The target is a glutathione peroxidase from Phyllobacteriaceae.

Target sequence: MTLPDRMSIDERSPFYNAEALERGVGILFNGKERQDVSEYCVSEGWIRVATPKSKDRYGQPLTIKLKGEVKPFVKEYAAHRVNITG

Starting binder: SEEAEAELGLSPAEREELIRILLEQTRREVRRLRRRVLRRIPPSERMAVLYRAFDKGEMNYMELQFLINELRRILRELDEREGGHGGKKNQ

A model of the two together, with the target as the first chain:
Amino acid sequence: MTLPDRMSIDERSPFYNAEALERGVGILFNGKERQDVSEYCVSEGWIRVATPKSKDRYGQPLTIKLKGEVKPFVKEYAAHRVNITG
Amino acid sequence: SEEAEAELGLSPAEREELIRILLEQTRREVRRLRRRVLRRIPPSERMAVLYRAFDKGEMNYMELQFLINELRRILRELDEREGGHGGKKNQ
């Protein structure tokens, strides 16, 4: 299971990838998992982190670009849907 | 009690089960199944369920935004049915 080199949560971005996002994506940044990532690029070595309290003039969260080591991974949750059969 | 008093007929246990189903299906399964689960949640609760899961650390920002995008698509489909019904759905 290989995640793209670059991915964004913005549907208007050419780097939007619904199939990958549907699988659940986690991001290790400098060895620590971040919960606030809106975009990443492994080869260029950066993430964008969202700042939900600050919006731009179009109502989108402001983002900050942080340079460092990026390791995306698929979170793959257990198949809890079978709990319904109980 | 407050935890037992769901405002639109969802018990706390039902709400938690639906959130777990949404999270699991989002990470493993097809979008159609996620839409079926979301339809069981009253419209007024759908965003609150997602934000509560995010606040509890059960999903990250990328996961939250993907689910919000999917919810918006479902709501848009409902508006189209109400605004101009040309024929029977899925029949």

Nothing here is measured: every structure and every effect on binding is a computed prediction.

## Trial 1: Two leucines

The binder sequence with both asparagine 60 and tyrosine 61 changed to leucine is predicted to bind far more loosely than the start. Originally, Asn60 hydrogen-bonds to the backbone of target Val25, while Tyr61 pairs its backbone with target Gln35 and rests against Asp36, Ser38 and Ala50. Leucine offers neither an amide nor a ring, and the variant has no reliable placement. Either loss could be responsible. The start remains the working design.

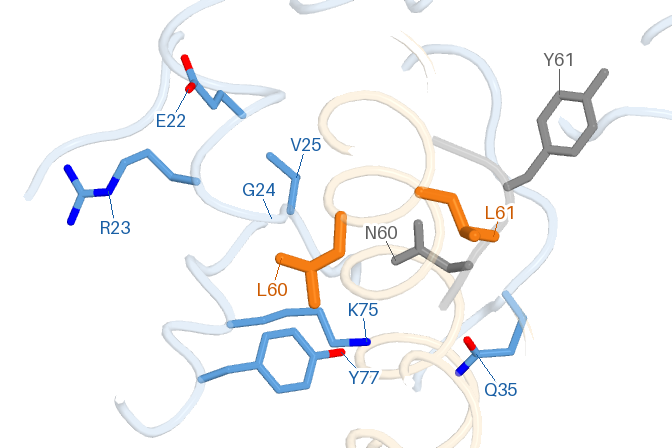
Asparagine 60 and tyrosine 61 to leucine, overlaid on the earlier pose near target Val25 and Gln35, with old side chains gray, new ones orange and target residues blue. Only one of the repeated predictions is pictured each time, with dashes for its possible hydrogen bonds; the discussion ignores those that don't recur across predictions.

## Trial 2: Rearranging charges

After changing arginine 52 to glutamate, aspartate 55 to tyrosine, glutamine 65 to arginine and lysine 89 to alanine, predicted binding improves. Binder Tyr55 grazes target Pro52, Arg65 keeps glutamine's contact with target Ile9, and the other two have no stable partner. The binder shifts, its Met62 gaining target Val37 and its Arg31 losing a salt bridge to target Glu22. No single change can take the credit, and all four enter the working design.

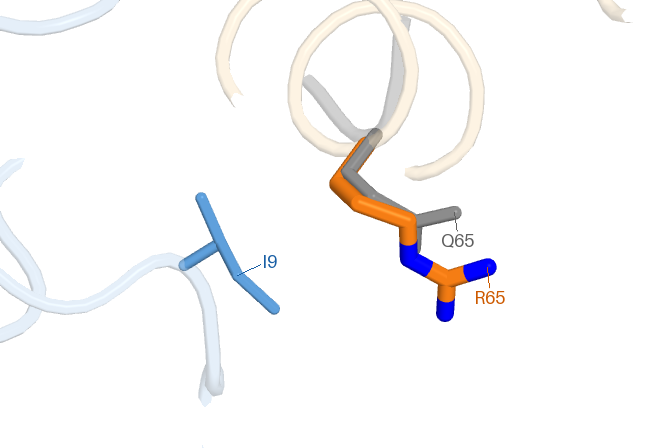
Glutamine 65 to arginine, beside target Ile9.

## Trial 3: Positions 25 and 36

Once glutamine 25 goes to tyrosine and arginine 36 to leucine, the binder is expected to grip about as tightly as the working design. Position 25 trades target Tyr77 for Ile84, while position 36 stays out of contact. Salt bridges to target Glu22 appear, but binder Met62 loses target Val37. Gains and losses may cancel, and neither change is kept.

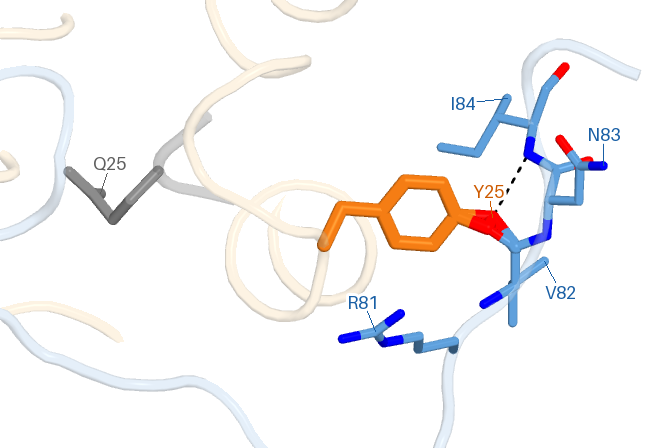
Glutamine 25 to tyrosine near target Asn83 and Ile84, with the old binder overlaid on the new pose.

## Trial 4: Positions 20 and 63

Put simply, changing arginine 20 to glutamate and glutamate 63 to glutamine makes the modelled binder stick more tightly. Position 20 loses only a glancing contact with target Asn83. Position 63 exchanges its salt bridge with target Lys75 for a hydrogen bond to that residue's backbone, and both Gln63 and binder Leu67 lie against target Tyr77. A neutral residue may suit this spot better, though the pair of changes leaves that open. Both are carried forward.

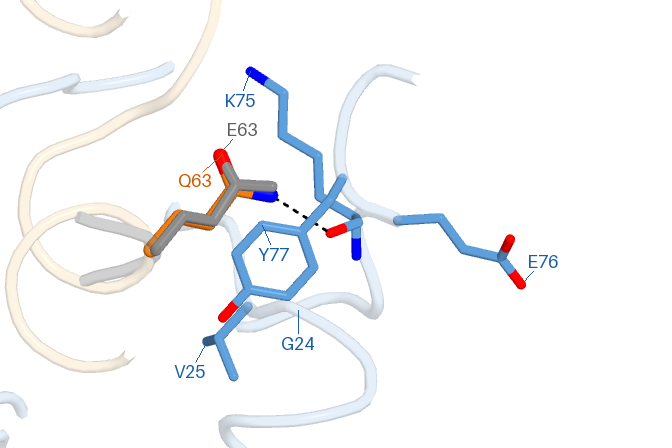
Glutamate 63 to glutamine, near target Lys75 and Tyr77.

## Trial 5: Position 33

If you change leucine 33 to valine, predicted binding stays put. Neither side chain holds a target contact, which probably explains the indifference, although binder Asn69 loses a hydrogen bond to the backbone of target Ile9. Leucine stays.

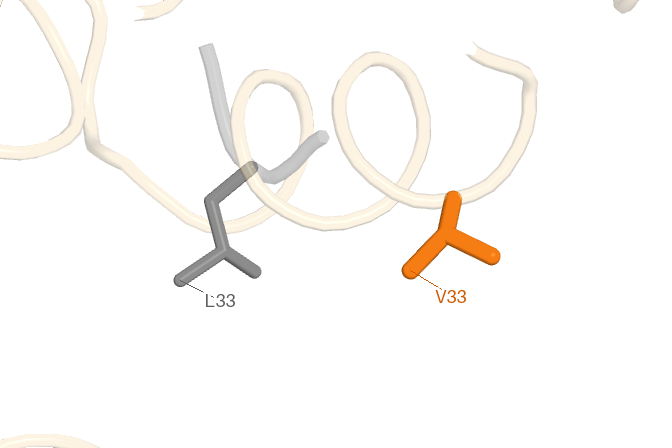
Leucine 33 to valine, with the old binder overlaid on the new pose and no target residue nearby.

## Trial 6: Methionine at 66

The sequence carrying phenylalanine 66 to methionine is predicted to bind more loosely. The ring covers target Ala18, Leu21 and Glu22, whereas methionine misses Ala18 and the binder shifts. Both residues are hydrophobic, but a flexible chain may cover this patch less well than a flat ring. The working design keeps Phe66.

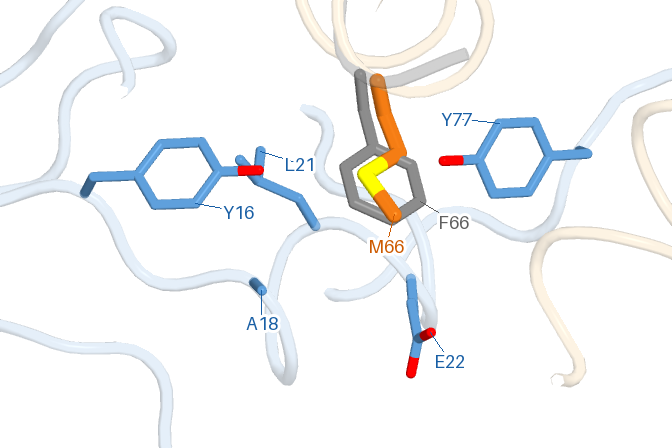
Phenylalanine 66 to methionine, by target Ala18, Leu21 and Glu22.

## Trial 7: Position 27

After changing arginine 27 to glutamine, computed binding is essentially unchanged. Arginine sits near the equally positive target Arg23, while glutamine has no lasting contact. Removing that like-charge pairing brings no clear benefit, perhaps because the repulsion is weak. The change is dropped.

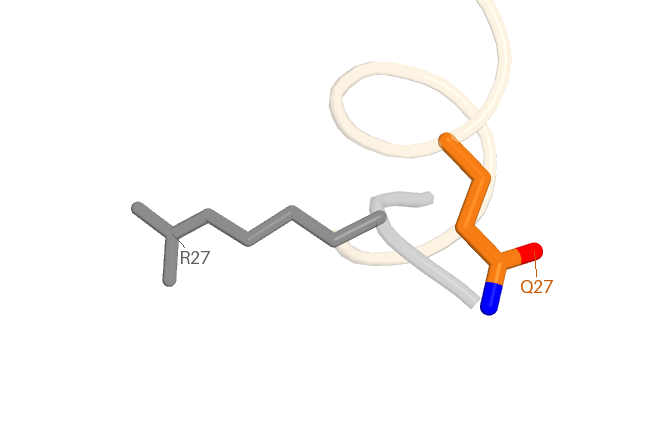
Arginine 27 to glutamine, with the old binder overlaid on the new pose and no target residue in view.

## Trial 8: Positions 30 and 71

Once valine 30 goes to alanine and leucine 71 to methionine, the predicted grip roughly matches the working design's. Neither position engages the target before or after. A shift brings binder Glu20 against target His80 without evident gain, and neither change is adopted.

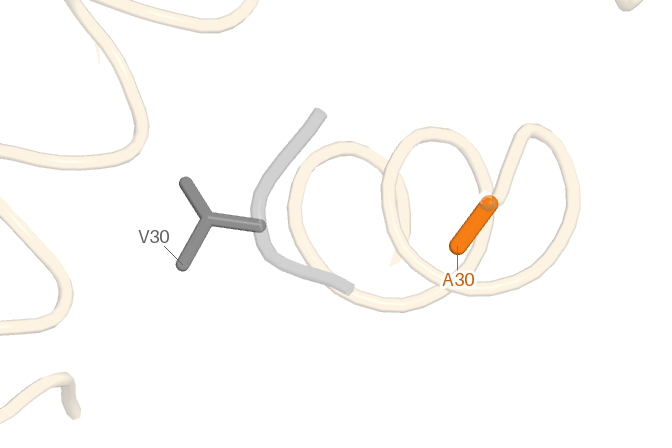
Valine 30 to alanine, with the old binder overlaid on the new pose and no target residue nearby.

## Trial 9: Positions 31, 62, 65 and 66

Changing arginine 31 to phenylalanine, methionine 62 to isoleucine, arginine 65 to glutamine and phenylalanine 66 to leucine makes the modelled binder stick far less tightly. In the working design, Arg31 forms a salt bridge with target Glu22, Arg65 touches target Ile9, and Met62 and Phe66 meet the largely hydrophobic surface around target Leu21. With all four altered, no dependable pose emerges, so the damage cannot be apportioned. All are discarded.

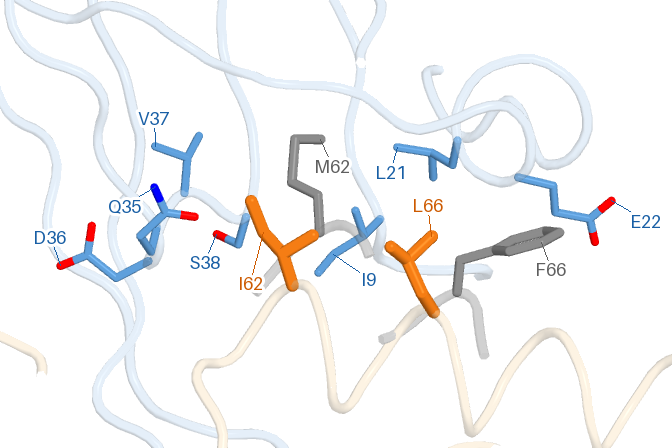
Methionine 62 to isoleucine and phenylalanine 66 to leucine, near target Ile9, Leu21, Glu22 and Val37.

## Trial 10: Leucine at 66

If you change only phenylalanine 66 to leucine, predicted binding drops sharply. Without the ring that lay across target Ala18, Leu21 and Glu22, the binder cannot be placed reliably. This change alone could account for the previous result, and it suggests that shape matters here beyond hydrophobicity. Phe66 stays.

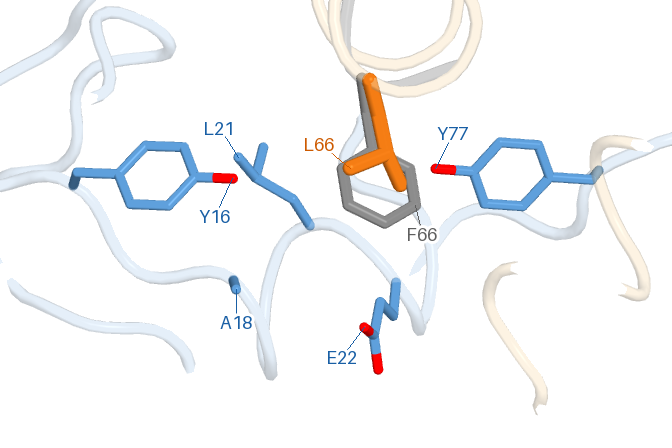
Phenylalanine 66 to leucine, by target Ala18, Leu21 and Glu22.

## Trial 11: Positions 34, 35, 58 and 63

The sequence combining arginine 34 to methionine, arginine 35 to asparagine, glutamate 58 to leucine and glutamine 63 to glutamate is predicted to bind far more loosely. Positions 34 and 35 have no stable target partner either way. Position 58 loses target His80, and Glu63 regains the salt bridge to target Lys75 while it and binder Leu67 stop packing against target Tyr77. This echoes trial 4 in reverse, though position 63 is again not isolated. Nothing is kept.

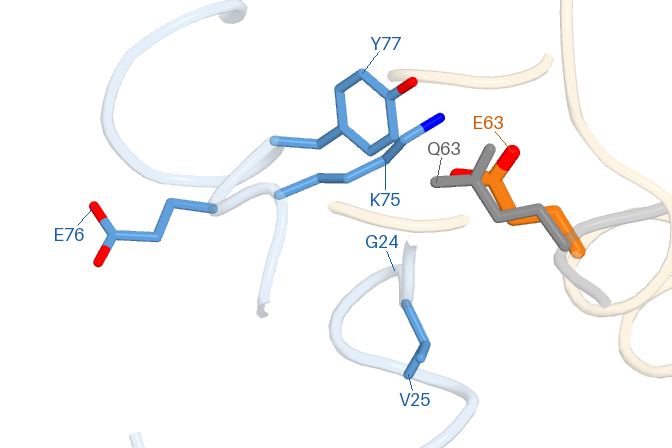
Glutamine 63 to glutamate, near target Lys75 and Tyr77.

## Trial 12: Leucine at 30

After changing valine 30 to leucine, expected binding is about the same. The pose shifts, but leucine, like valine and alanine, stays off the target, so modest size differences seem unimportant here. Valine remains.

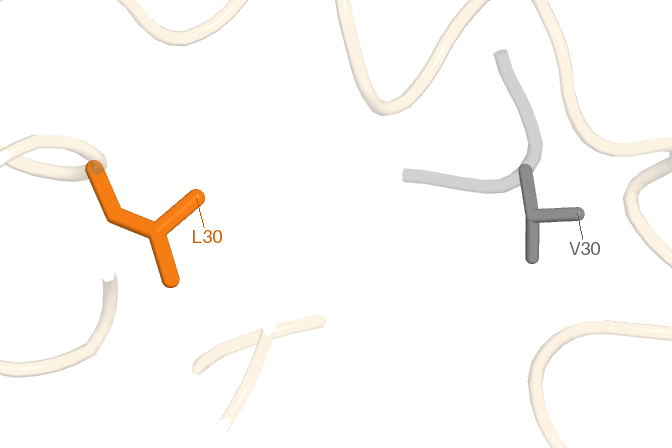
Valine 30 to leucine, with the old binder overlaid on the new pose and no target residue in view.

## Trial 13: Aspartate at 60

Once asparagine 60 goes to aspartate, the binder is expected to grip far more loosely than the working design. Asn60 touches target Gln35 and hydrogen-bonds to the backbone of target Val25, but the variant finds no convincing pose. Aspartate is nearly the same shape, so the likely problem is its negative charge or its lack of a side-chain hydrogen-bond donor. Asn60 is retained.

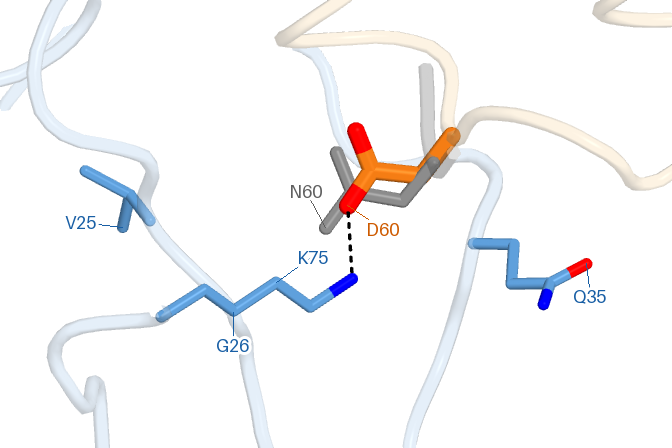
Asparagine 60 to aspartate, near target Val25, Gly26 and Gln35.

## Trial 14: Tryptophan at 62

Put simply, changing methionine 62 to tryptophan makes the modelled binder stick far less tightly. Methionine nestles among target Met7, Ile9, Leu21, Val25, Ile27, Val37 and Tyr40. Tryptophan yields no trustworthy placement, probably because its rigid double ring is too large for this hydrophobic pocket. Met62 stays.

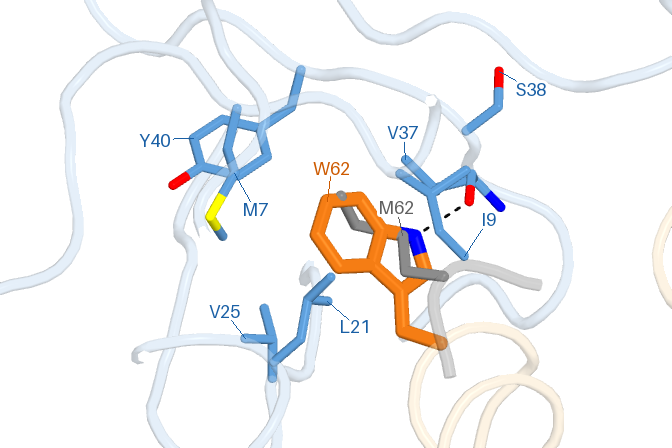
Methionine 62 to tryptophan, among target Met7, Ile9, Leu21, Val25, Val37 and Tyr40.

## Trial 15: Glycine at 63

If you change glutamine 63 to glycine, predicted binding goes up greatly. The hydrogen bond to target Lys75 disappears, and glycine only brushes target Tyr77. The binder repositions: its Leu67 leaves target Tyr77 and its Met62 leaves target Tyr40, while its Glu5 forms a salt bridge with target Arg34 and touches target Leu66. The local contacts do not explain the gain, but removing the side chain may let the whole binder seat better. Gly63 joins the working design.

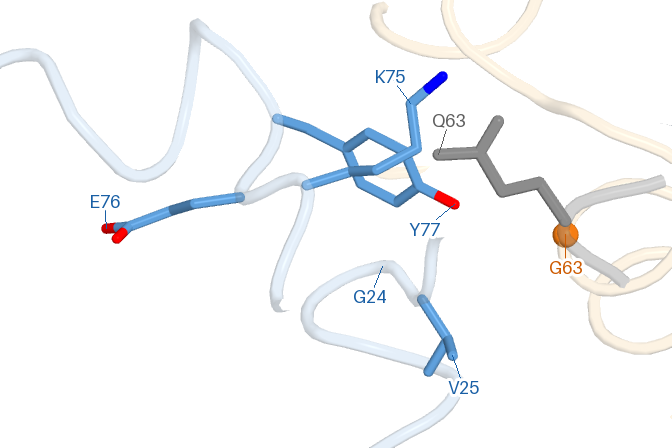
Glutamine 63 to glycine, near target Gly24, Lys75 and Tyr77.

## Trial 16: Positions 21 and 66

The sequence containing isoleucine 21 to methionine and phenylalanine 66 to tyrosine is predicted to bind about as tightly as the working design. Binder Met21 keeps target Pro52 and adds Lys53. Tyr66 preserves the ring's contacts and adds a hydrogen bond to target Glu22, consistent with an aromatic preference here. The extra contacts bring no clear advantage, and neither change is kept.

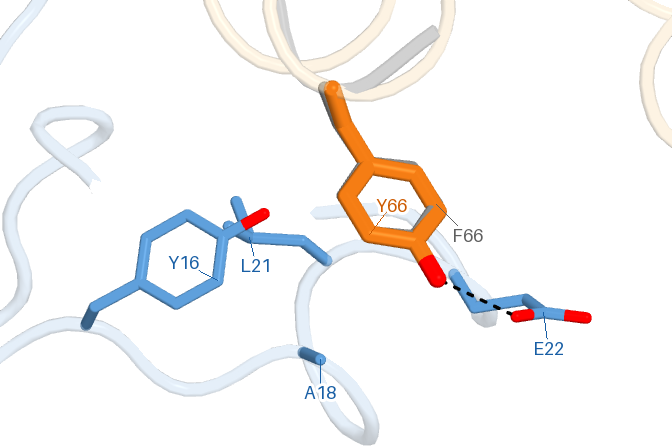
Phenylalanine 66 to tyrosine, by target Ala18, Leu21 and Glu22.

## What this target wants

The best design comes from trial 15 and is predicted to bind far better than the start. It carries Glu20, Glu52, Tyr55, Gly63, Arg65 and Ala89.

Final binder: SEEAEAELGLSPAEREELIEILLEQTRREVRRLRRRVLRRIPPSERMAVLYEAFYKGEMNYMGLRFLINELRRILRELDEREGGHGGKANQ

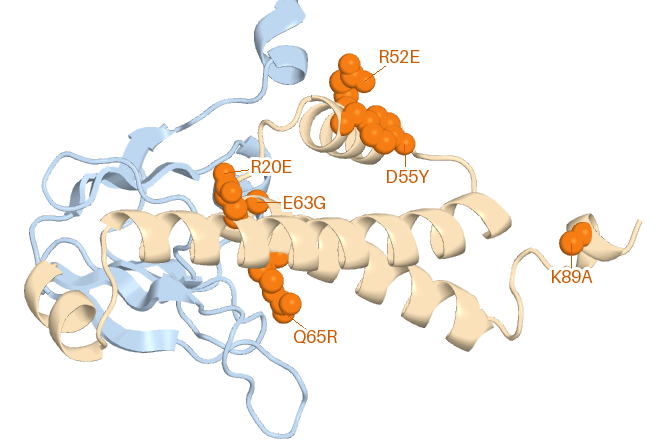
The final complex, with the target pale blue, the binder pale orange and side chains that differ from the start as orange spheres.

The predictions favor an interface built on binder residues 60 to 69, where a loop enters the fourth helix. They call for a neutral amide at 60 to meet the backbone of target Val25, a flexible hydrophobic methionine at 62 for the pocket, and an aromatic ring at 66 over target Ala18, Leu21 and Glu22. Binder Tyr61 is worth preserving, though never changed alone, and glycine is the best residue tried at 63. Binder Arg65 and Asn69 add contacts around target Ile9, while binder Leu18, Ile21 and Leu22 gather at target Pro52, with their individual value untested.

The predictions argue against aspartate at 60, tryptophan's bulk at 62, leucine or methionine at 66 and, less certainly, glutamate at 63. Conservative changes away from the target do little, and an added salt bridge or hydrogen bond does not by itself mean tighter predicted binding.